The target was the chaperonin-like RbcX protein from grasses (Poaceae).

Target sequence: MECSVVLPLQGAGVVGTRPRGGGPVQAFWRADRRRRRLASAVAPARCSKMYVPGFGEGSPERKAATNLQHFFNYVAVRVVLSQLESYNREAYYELKEFVSRTSLNDAEIFCKKLIRESPRLKGLAMRILEVRSAYVKSDFEWDNLKKLSFKMVDDANTKLMRDYVLEVSHIED

Starting nanobody, numbered sequentially along the chain: QVQLVESGGGLVQPGRSLRLSCAASGYTIEFLTVAWYRQAPGKQRELVASIGMFGNTKYADSVKGRFTISRDNGKNTVYLQMNSLKPEDTAVYYCNVKLFNYWGQGTQVTVSS

In silico complex, binder last:
């Protein structure tokens, strides 16, 4: 049975609360894997497309997958930079300079620009694609993301209901 | 290249504690899954504990309640606090980073009277 609920989303969005981590990370990024075909690990739901009148944006499930892809790319860039810092200082400074002037917020725009920047940066782009594929496939713990998501929803529901009860009951704790 | 350096092993009496360290160099482990394995003579290497980027941990049944894995991303280091050590904990302890499957050289832990 496919779900088909269509909900209007007004500024609230499905913006996951993310832990304050070591990097500027939005919760979810989509995977874009031309060479490995690993993007299917975070596939959009097969339910009917969520319709959001007046926004003209992509589906919420696609936005969530896209944010996860941006995160995987961010991790790969950080890993490659740390490797270069130890192994190849010339390449390190070249990539670091590029990162300083090119946003990591959109993985595909970032990688598209990186590939076209220079022969060395094209090589580093290939390495980043390799690392992000390996991270998604072998390191990232999908079961823990699932558990975290369940807990975040449960905690948010509990807080909302507790705050409402306190508000209408004038109970202070 | 990437190096994982274990330290903190040694000879201790049963019931005592040790803290192992795994310091990584050559790439960041901040977002990565890091694990401790051990191998006793004549036995296969076995998982002891692992820690993921979300702080999620897993432990072998034989060490639950006695061992604690933790990470300090600022020092690029993962720790294994081993309490209430037993003779059967005697092994070489290895650090592993799951991404590209890197291993350290190991540190010997010996628990004996």
């Amino acid at each position: 049975m496919e779900c088909s609920v269509v909900l209007p989303l007004q500024g609230a969005g499905v913006v996951g609360t993310r832990p304050r981590g070591g990097g500027p990370v939005q919760a979810f990024w989509r995977a874009d894997r031309r060479r490995r075909r690993l993007a299917s690990a975070v596939a959009p739901a097969r339910c009917s497309k969520m319709y959001v009148p007046g926004f003209g944006e992509g589906s919420p499930e696609r936005k969530a997958a896209t944010n996860l892809q941006h995160f995987f790319n961010y991790v790969a860039v950080r890993v490659v930079l740390s490797q270069l810092e130890s192994y190849n200082r010339e390449a390190y400074y070249e990539l670091k300079e590029f990162v300083s002037r090119t946003s990591l917020n959109d993985a595909e725009i970032f990688c598209k620009k990186l590939i076209r920047e220079s022969p060395r940066l094209k090589g580093l782009a290939m390495r980043i694609l390799e690392v992000r594929s390996a991270y998604v496939k072998s390191d990232f713990e999908w079961d823990n993301l699932k558990k975290l998501s369940f807990k975040m929803v449960d905690d948010a529901n509990t807080k909302l209901m507790r705050d409402y009860v306190l508000e209408v009951s004038h109970i202070e704790d | 290249q990437v190096q994982l350096v274990e330290s903190g092993g040694g000879l201790v009496q049963p019931g005592r504690s040790l803290r192992l360290s795994c310091a990584a160099s050559g790439y960041t482990i901040e977002f990565l899954t890091v694990a401790w394995y051990r191998q006793a003579p004549g036995k296969q290497r076995e998982l002891v504990a692992s820690i993921g980027m979300f702080g999620n941990t897993k432990y072998a049944d034989s060490v639950k309640g006695r061992f604690t894995i933790s990470r300090d991303n600022g020092k690029n280091t993962v720790y294994l606090q081993m309490n209430s050590l037993k003779p059967e904990d005697t092994a070489v302890y290895y650090c592993n980073v799951k991404l590209f499957n890197y291993w350290g050289q190991g540190t010997q832990v010996t628990v004996s009277s």

All structures and effects described here were computed, and none was measured experimentally.

## Design 1: position 100

The first mutation put leucine in place of Phe100, a CDR3 residue that lay against the target's Arg127, Val131 and Ala134. Computed binding went down sharply from the starting design, which remained the reference. No reliable pose emerged, so the cause was uncertain, but leucine may have been too small to cover this helical patch.

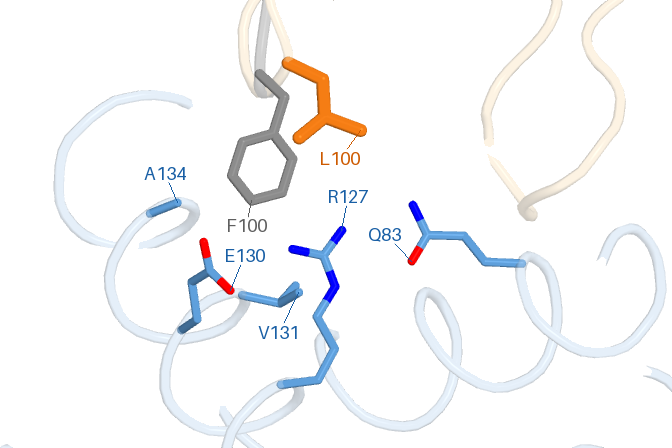
Leucine (orange) in place of Phe100 (gray), overlaid on the earlier pose near target residues (blue) including Arg127, Val131 and Ala134. These views use one predicted model apiece and draw its polar contacts as dashes; the text goes by what most predictions agree on, which may be fewer bonds.

## Design 2: position 53

Asparagine went in place of Met53 in CDR2, which had touched the target's Phe71. The mutation was predicted to be helpful, and this design became the reference. Asn53 hydrogen-bonded to the target's Tyr135, Asp139 and Glu141 backbone and rested against Phe140. The pose shifted, and the binder's Phe54 took over the Phe71 contact. An amide can both donate and accept hydrogen bonds, which probably suited these polar neighbors better than methionine did.

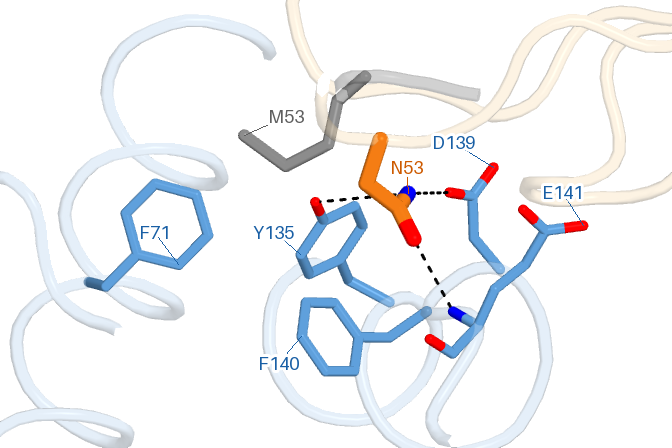
Asparagine in place of Met53, with the target's Phe71, Tyr135, Asp139, Phe140 and Glu141.

## Design 3: position 98

Next came arginine in place of Lys98, which sat in CDR3 against the target's Ser138 and Asp139. Computed binding hardly moved, so the reference stayed. Arg98 kept both contacts and added a salt bridge to Glu141 in a shifted pose. Either positive side chain apparently suited this acidic patch.

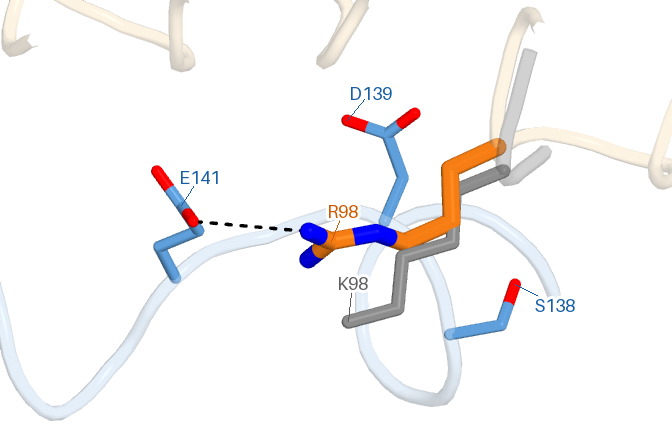
Arginine in place of Lys98, beside the target's Ser138, Asp139 and Glu141.

## Design 4: position 32

Leu32 in CDR1 nestled against the target's Tyr135 and Asp139. With phenylalanine in its place, computed binding went down steeply, and the mutation was dropped. The complex could not be modelled with confidence; a rigid ring may simply have been too bulky for the space.

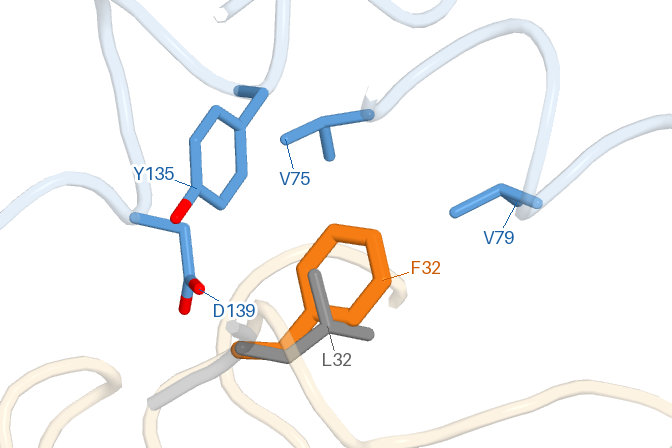
Phenylalanine in place of Leu32, near the target's Val75, Val79, Tyr135 and Asp139.

## Design 5: positions 26 and 100

This design combined asparagine in place of Gly26 with isoleucine in place of Phe100. Gly26 in CDR1 had only grazed the target's Ser82, Gln83, Ser86 and Tyr87, while Phe100 covered Val131 and Ala134. The pair was predicted to be very harmful and was discarded. The binder shifted, Asn26 met Ser86, and Ile100 found no lasting contact. Design 1 made the missing ring the likelier culprit, although neither mutation was tested alone.

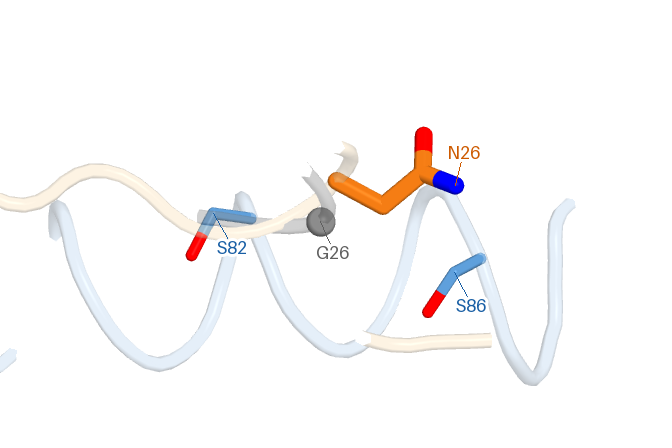
Asparagine in place of Gly26, with the old binder overlaid on the new pose near the target's Ser82 and Ser86.

## Design 6: position 54

Leucine was tried in place of Phe54, the CDR2 ring lying against the target's Phe71 and Phe140. Computed binding went down, and phenylalanine was retained. Leu54 only brushed Asn144 and Leu148, and in the altered pose the binder's Asn53 lost its hydrogen bonds to Asp139 and Glu141. Aromatic packing at position 54 probably helped hold the neighboring polar contacts in register.

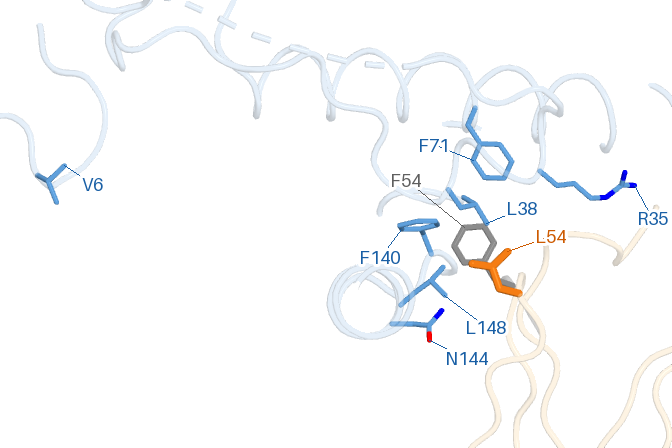
Leucine in place of Phe54, with target residues including Phe71, Phe140, Asn144 and Leu148.

## Design 7: position 33

Here isoleucine stood in place of Thr33, a CDR1 residue hydrogen-bonded to both the side chain and backbone of the target's Asp139. The prediction was that this was very harmful, and the reference was kept. Ile33 touched Asp139 and Glu141 but bonded only through its own backbone. The binder also moved, pulling its Leu32 and Lys98 off Asp139. Both side chains are beta-branched, so the lost hydroxyl was the likely cause.

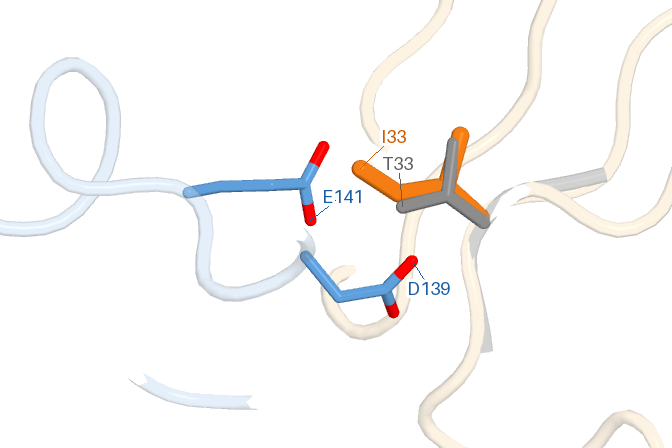
Isoleucine in place of Thr33, with the old binder overlaid on the new pose beside the target's Asp139 and Glu141.

## Design 8: position 32

Arginine in place of Leu32 put a positive charge where leucine had touched the target's Tyr135 and Asp139. Computed binding went down a long way, so Leu32 stayed. There was no trustworthy pose to inspect. Taken with the phenylalanine result, this suggested a snug site for a medium-sized hydrophobic residue, despite the nearby acid.

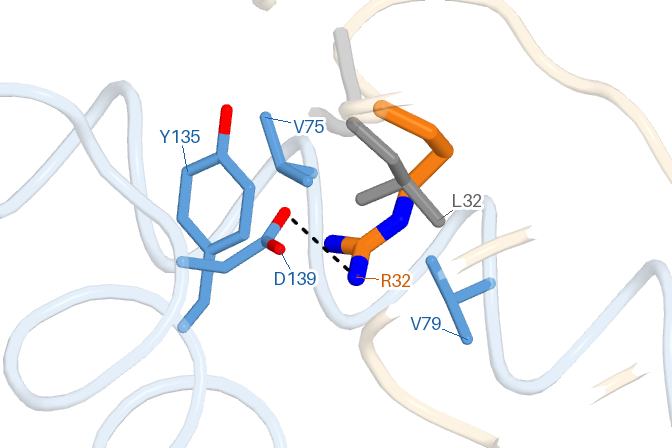
Arginine in place of Leu32, near the target's Val75, Val79, Tyr135 and Asp139.

## Design 9: position 56

Asn56 in CDR2 hydrogen-bonded to the target's Glu141 and Asn144. Glutamate in its place made computed binding go up, giving a new reference. Glu56 itself merely leaned on Asn144, but the pose adjusted: the binder's Asn53 gained a hydrogen bond to Asn144, and Phe54 reached Asn144 and Leu145. The benefit may have come from this reseating of the loop more than from the charge.

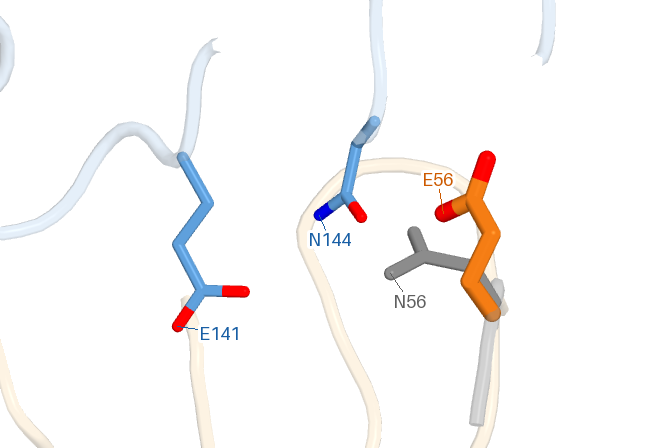
Glutamate in place of Asn56, beside the target's Glu141 and Asn144.

## Design 10: position 26

Threonine was put in place of Gly26, whose backbone hydrogen-bonded to the target's Ser86. This was predicted to be harmless but no improvement, and it was not carried forward. Thr26 lay against Ser86 and Tyr87, so there seemed to be room for a small side chain, with little to gain from it.

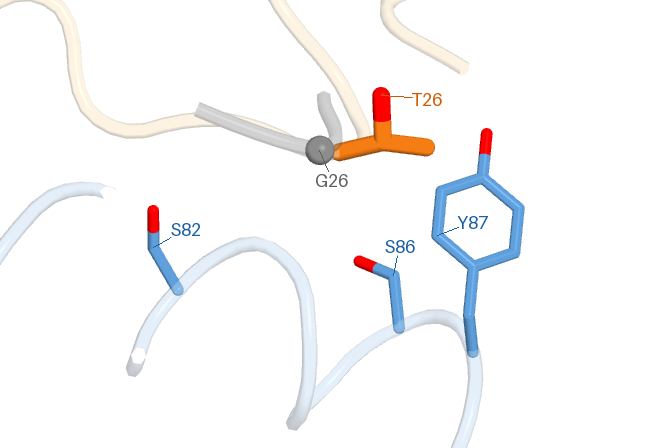
Threonine in place of Gly26, near the target's Ser82, Ser86 and Tyr87.

## Design 11: position 99

Leu99 in CDR3 touched the target's Val79, Ala134, Tyr135 and Asp139, with a backbone hydrogen bond to the last. When isoleucine took its place, computed binding went down, leaving the reference unchanged. Ile99 kept everything except Val79. Isoleucine branches closer to the backbone, which probably cost it the reach to that valine.

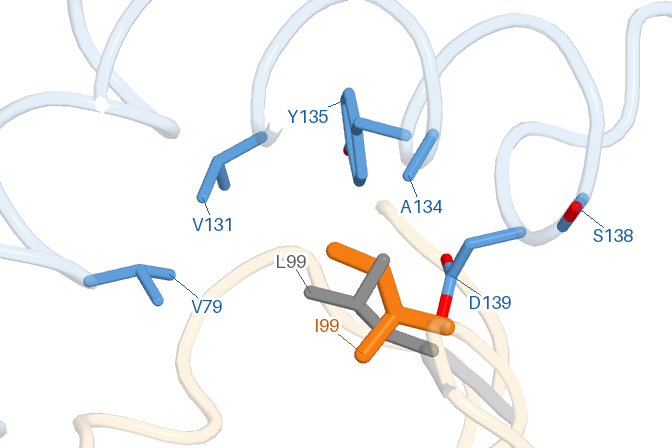
Isoleucine in place of Leu99, among target residues including Val79, Ala134, Tyr135 and Asp139.

## Design 12: positions 27 and 98

Two mutations came together: threonine in place of Tyr27 and arginine in place of Lys98. Tyr27 in CDR1 had rested on the target's Val79 and Gln83, while Lys98 touched Ser138 and Asp139 and by now formed a salt bridge with Glu141. The combination was predicted to be helpful and became the reference. Thr27 gave up the ring's contacts and made a backbone hydrogen bond to Ser82; Arg98 kept lysine's contacts and also packed against Glu141. Arginine alone had made little difference, but on an earlier reference, so the credit could not be assigned.

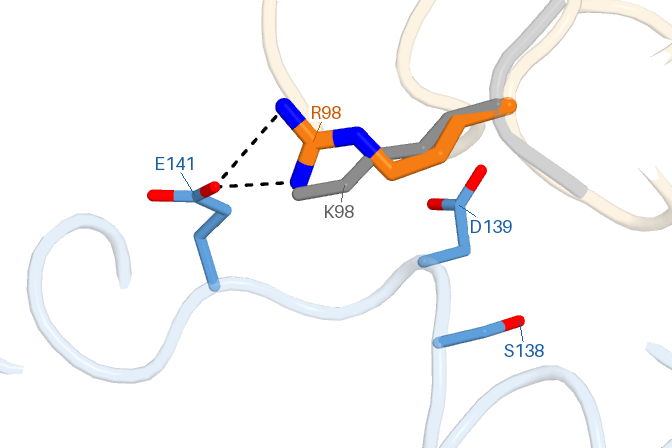
Arginine in place of Lys98, with the target's Ser138, Asp139 and Glu141.

## Design 13: position 56

Asparagine returned in place of Glu56, which at this stage touched and hydrogen-bonded to the target's Asn144. The reversal was predicted to be harmful, and glutamate stayed. Asn56 made the same contacts, so these did not explain the loss, though it agreed with design 9.

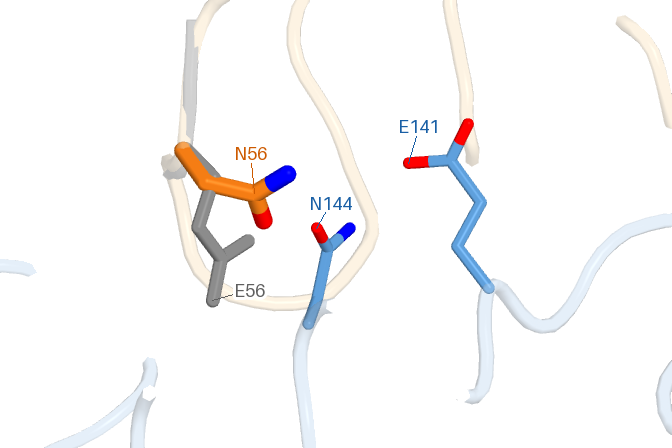
Asparagine in place of Glu56, with the old binder overlaid on the new pose by the target's Glu141 and Asn144.

## Design 14: positions 33 and 54

This design had aspartate in place of Thr33 and methionine in place of Phe54. Thr33 had hydrogen-bonded to the target's Asp139, and Phe54 had contacted Phe71, Phe140, Asn144, Leu145 and Leu148. Computed binding went down drastically, and both were rejected. No dependable pose was found. Charge repulsion from Asp139 or the loss of aromatic packing could each have contributed.

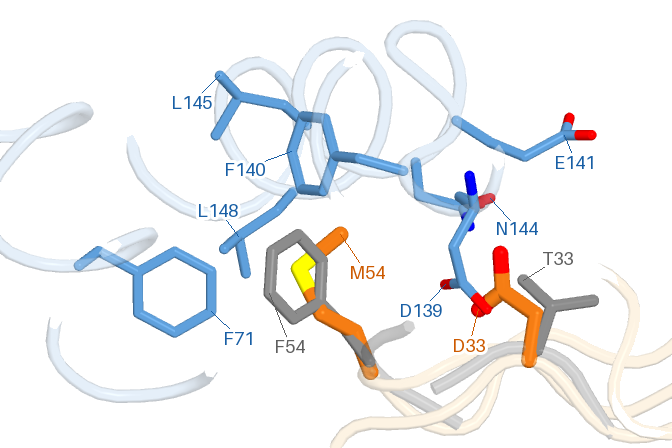
Aspartate in place of Thr33 and methionine in place of Phe54, overlaid on the earlier pose near the target's Phe71, Asp139 and Phe140.

## Design 15: positions 31 and 32

Leucine in place of Phe31 and phenylalanine in place of Leu32 swapped two CDR1 neighbors. Phe31 had lain on the target's Phe71 and Val75, its backbone bonded to Tyr135, while Leu32 touched Val79, Tyr135 and Asp139. The swap was predicted to be very harmful and was set aside. It yielded no credible pose. Phe32 had been enough for such a loss in design 4, so little could be inferred about Leu31.

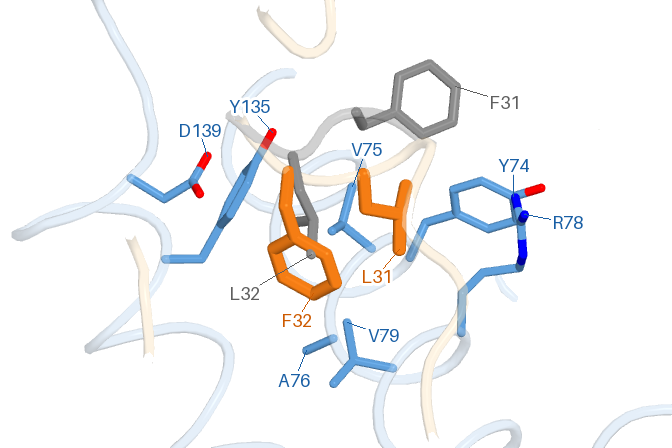
Leucine in place of Phe31 and phenylalanine in place of Leu32, overlaid on the earlier pose near the target's Val75, Val79, Tyr135 and Asp139.

## Design 16: position 100

Tyrosine in place of Phe100 added a hydroxyl to the ring covering the target's Val131 and Ala134. Computed binding stayed about level, and the reference stood. Tyr100 held on to Ala134 but not Val131. Set against the leucine and isoleucine designs, this suggested that an aromatic ring was what mattered.

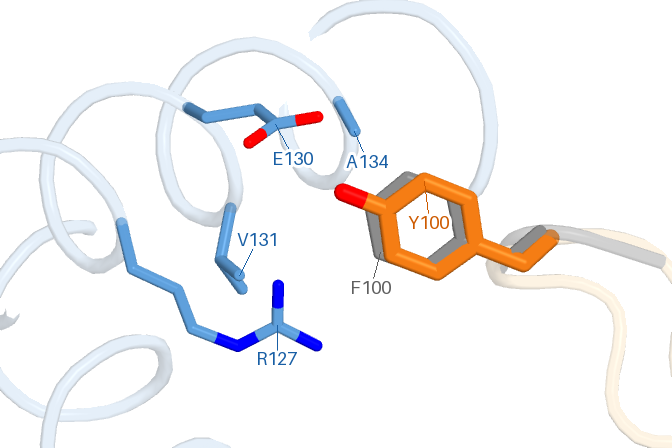
Tyrosine in place of Phe100, overlooking the target's Arg127, Glu130, Val131 and Ala134.

## Design 17: position 56

Serine went in place of Glu56, a hydrogen-bond partner of the target's Asn144. The mutation was predicted to be harmless, with no gain, and was not adopted. Ser56 still touched Asn144 without the hydrogen bond, while some contacts elsewhere were traded for others. Neither that bond nor the negative charge therefore seemed essential, and why asparagine fared worse remained unclear.

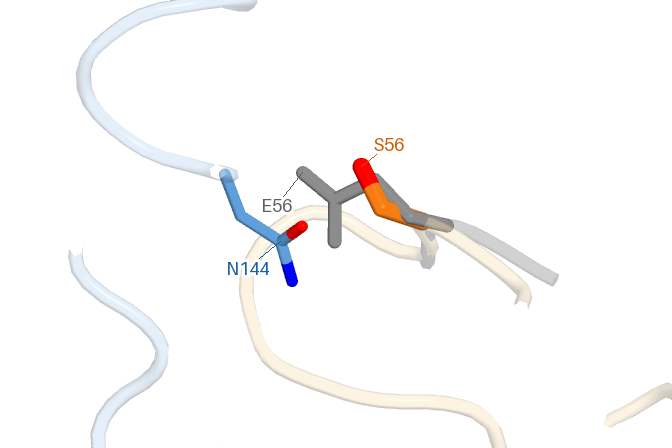
Serine in place of Glu56, next to the target's Asn144.

## What the predictions favored

Design 12 was the best overall, carrying Thr27, Asn53, Glu56 and Arg98. Its computed binding was far above the starting design's, and its interface was modelled with confidence.

Final sequence: QVQLVESGGGLVQPGRSLRLSCAASGTTIEFLTVAWYRQAPGKQRELVASIGNFGETKYADSVKGRFTISRDNGKNTVYLQMNSLKPEDTAVYYCNVRLFNYWGQGTQVTVSS

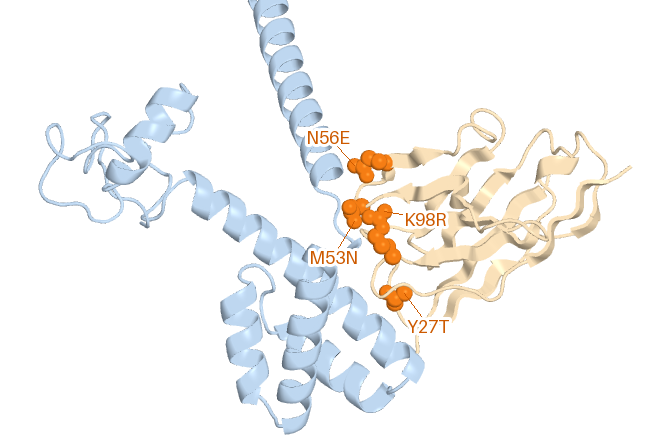
The final complex, with the target pale blue, the binder pale orange and the mutated side chains as orange spheres.

The predictions favored a polar network around the target's Asp139 and Glu141: a hydroxyl from the binder's Thr33, an amide from Asn53, and a positive lysine or arginine at 98. Around it they favored closely fitted hydrophobic residues. These were leucines at binder positions 32 and 99 against the target's Val79 and Tyr135, phenylalanine at 54 against Phe71 and Phe140, and phenylalanine or tyrosine at 100 over Ala134. The binder's Phe31 on Phe71 and Val75, and Glu30 paired with Arg78, also contributed contacts but were never varied alone.

The periphery was more forgiving, accepting glycine or threonine at binder position 26 and glutamate or serine at 56. The changes to avoid, by these predictions, were losing the rings at 54 or 100, enlarging Leu32, removing the Thr33 hydroxyl, using isoleucine at 99 and restoring asparagine at 56.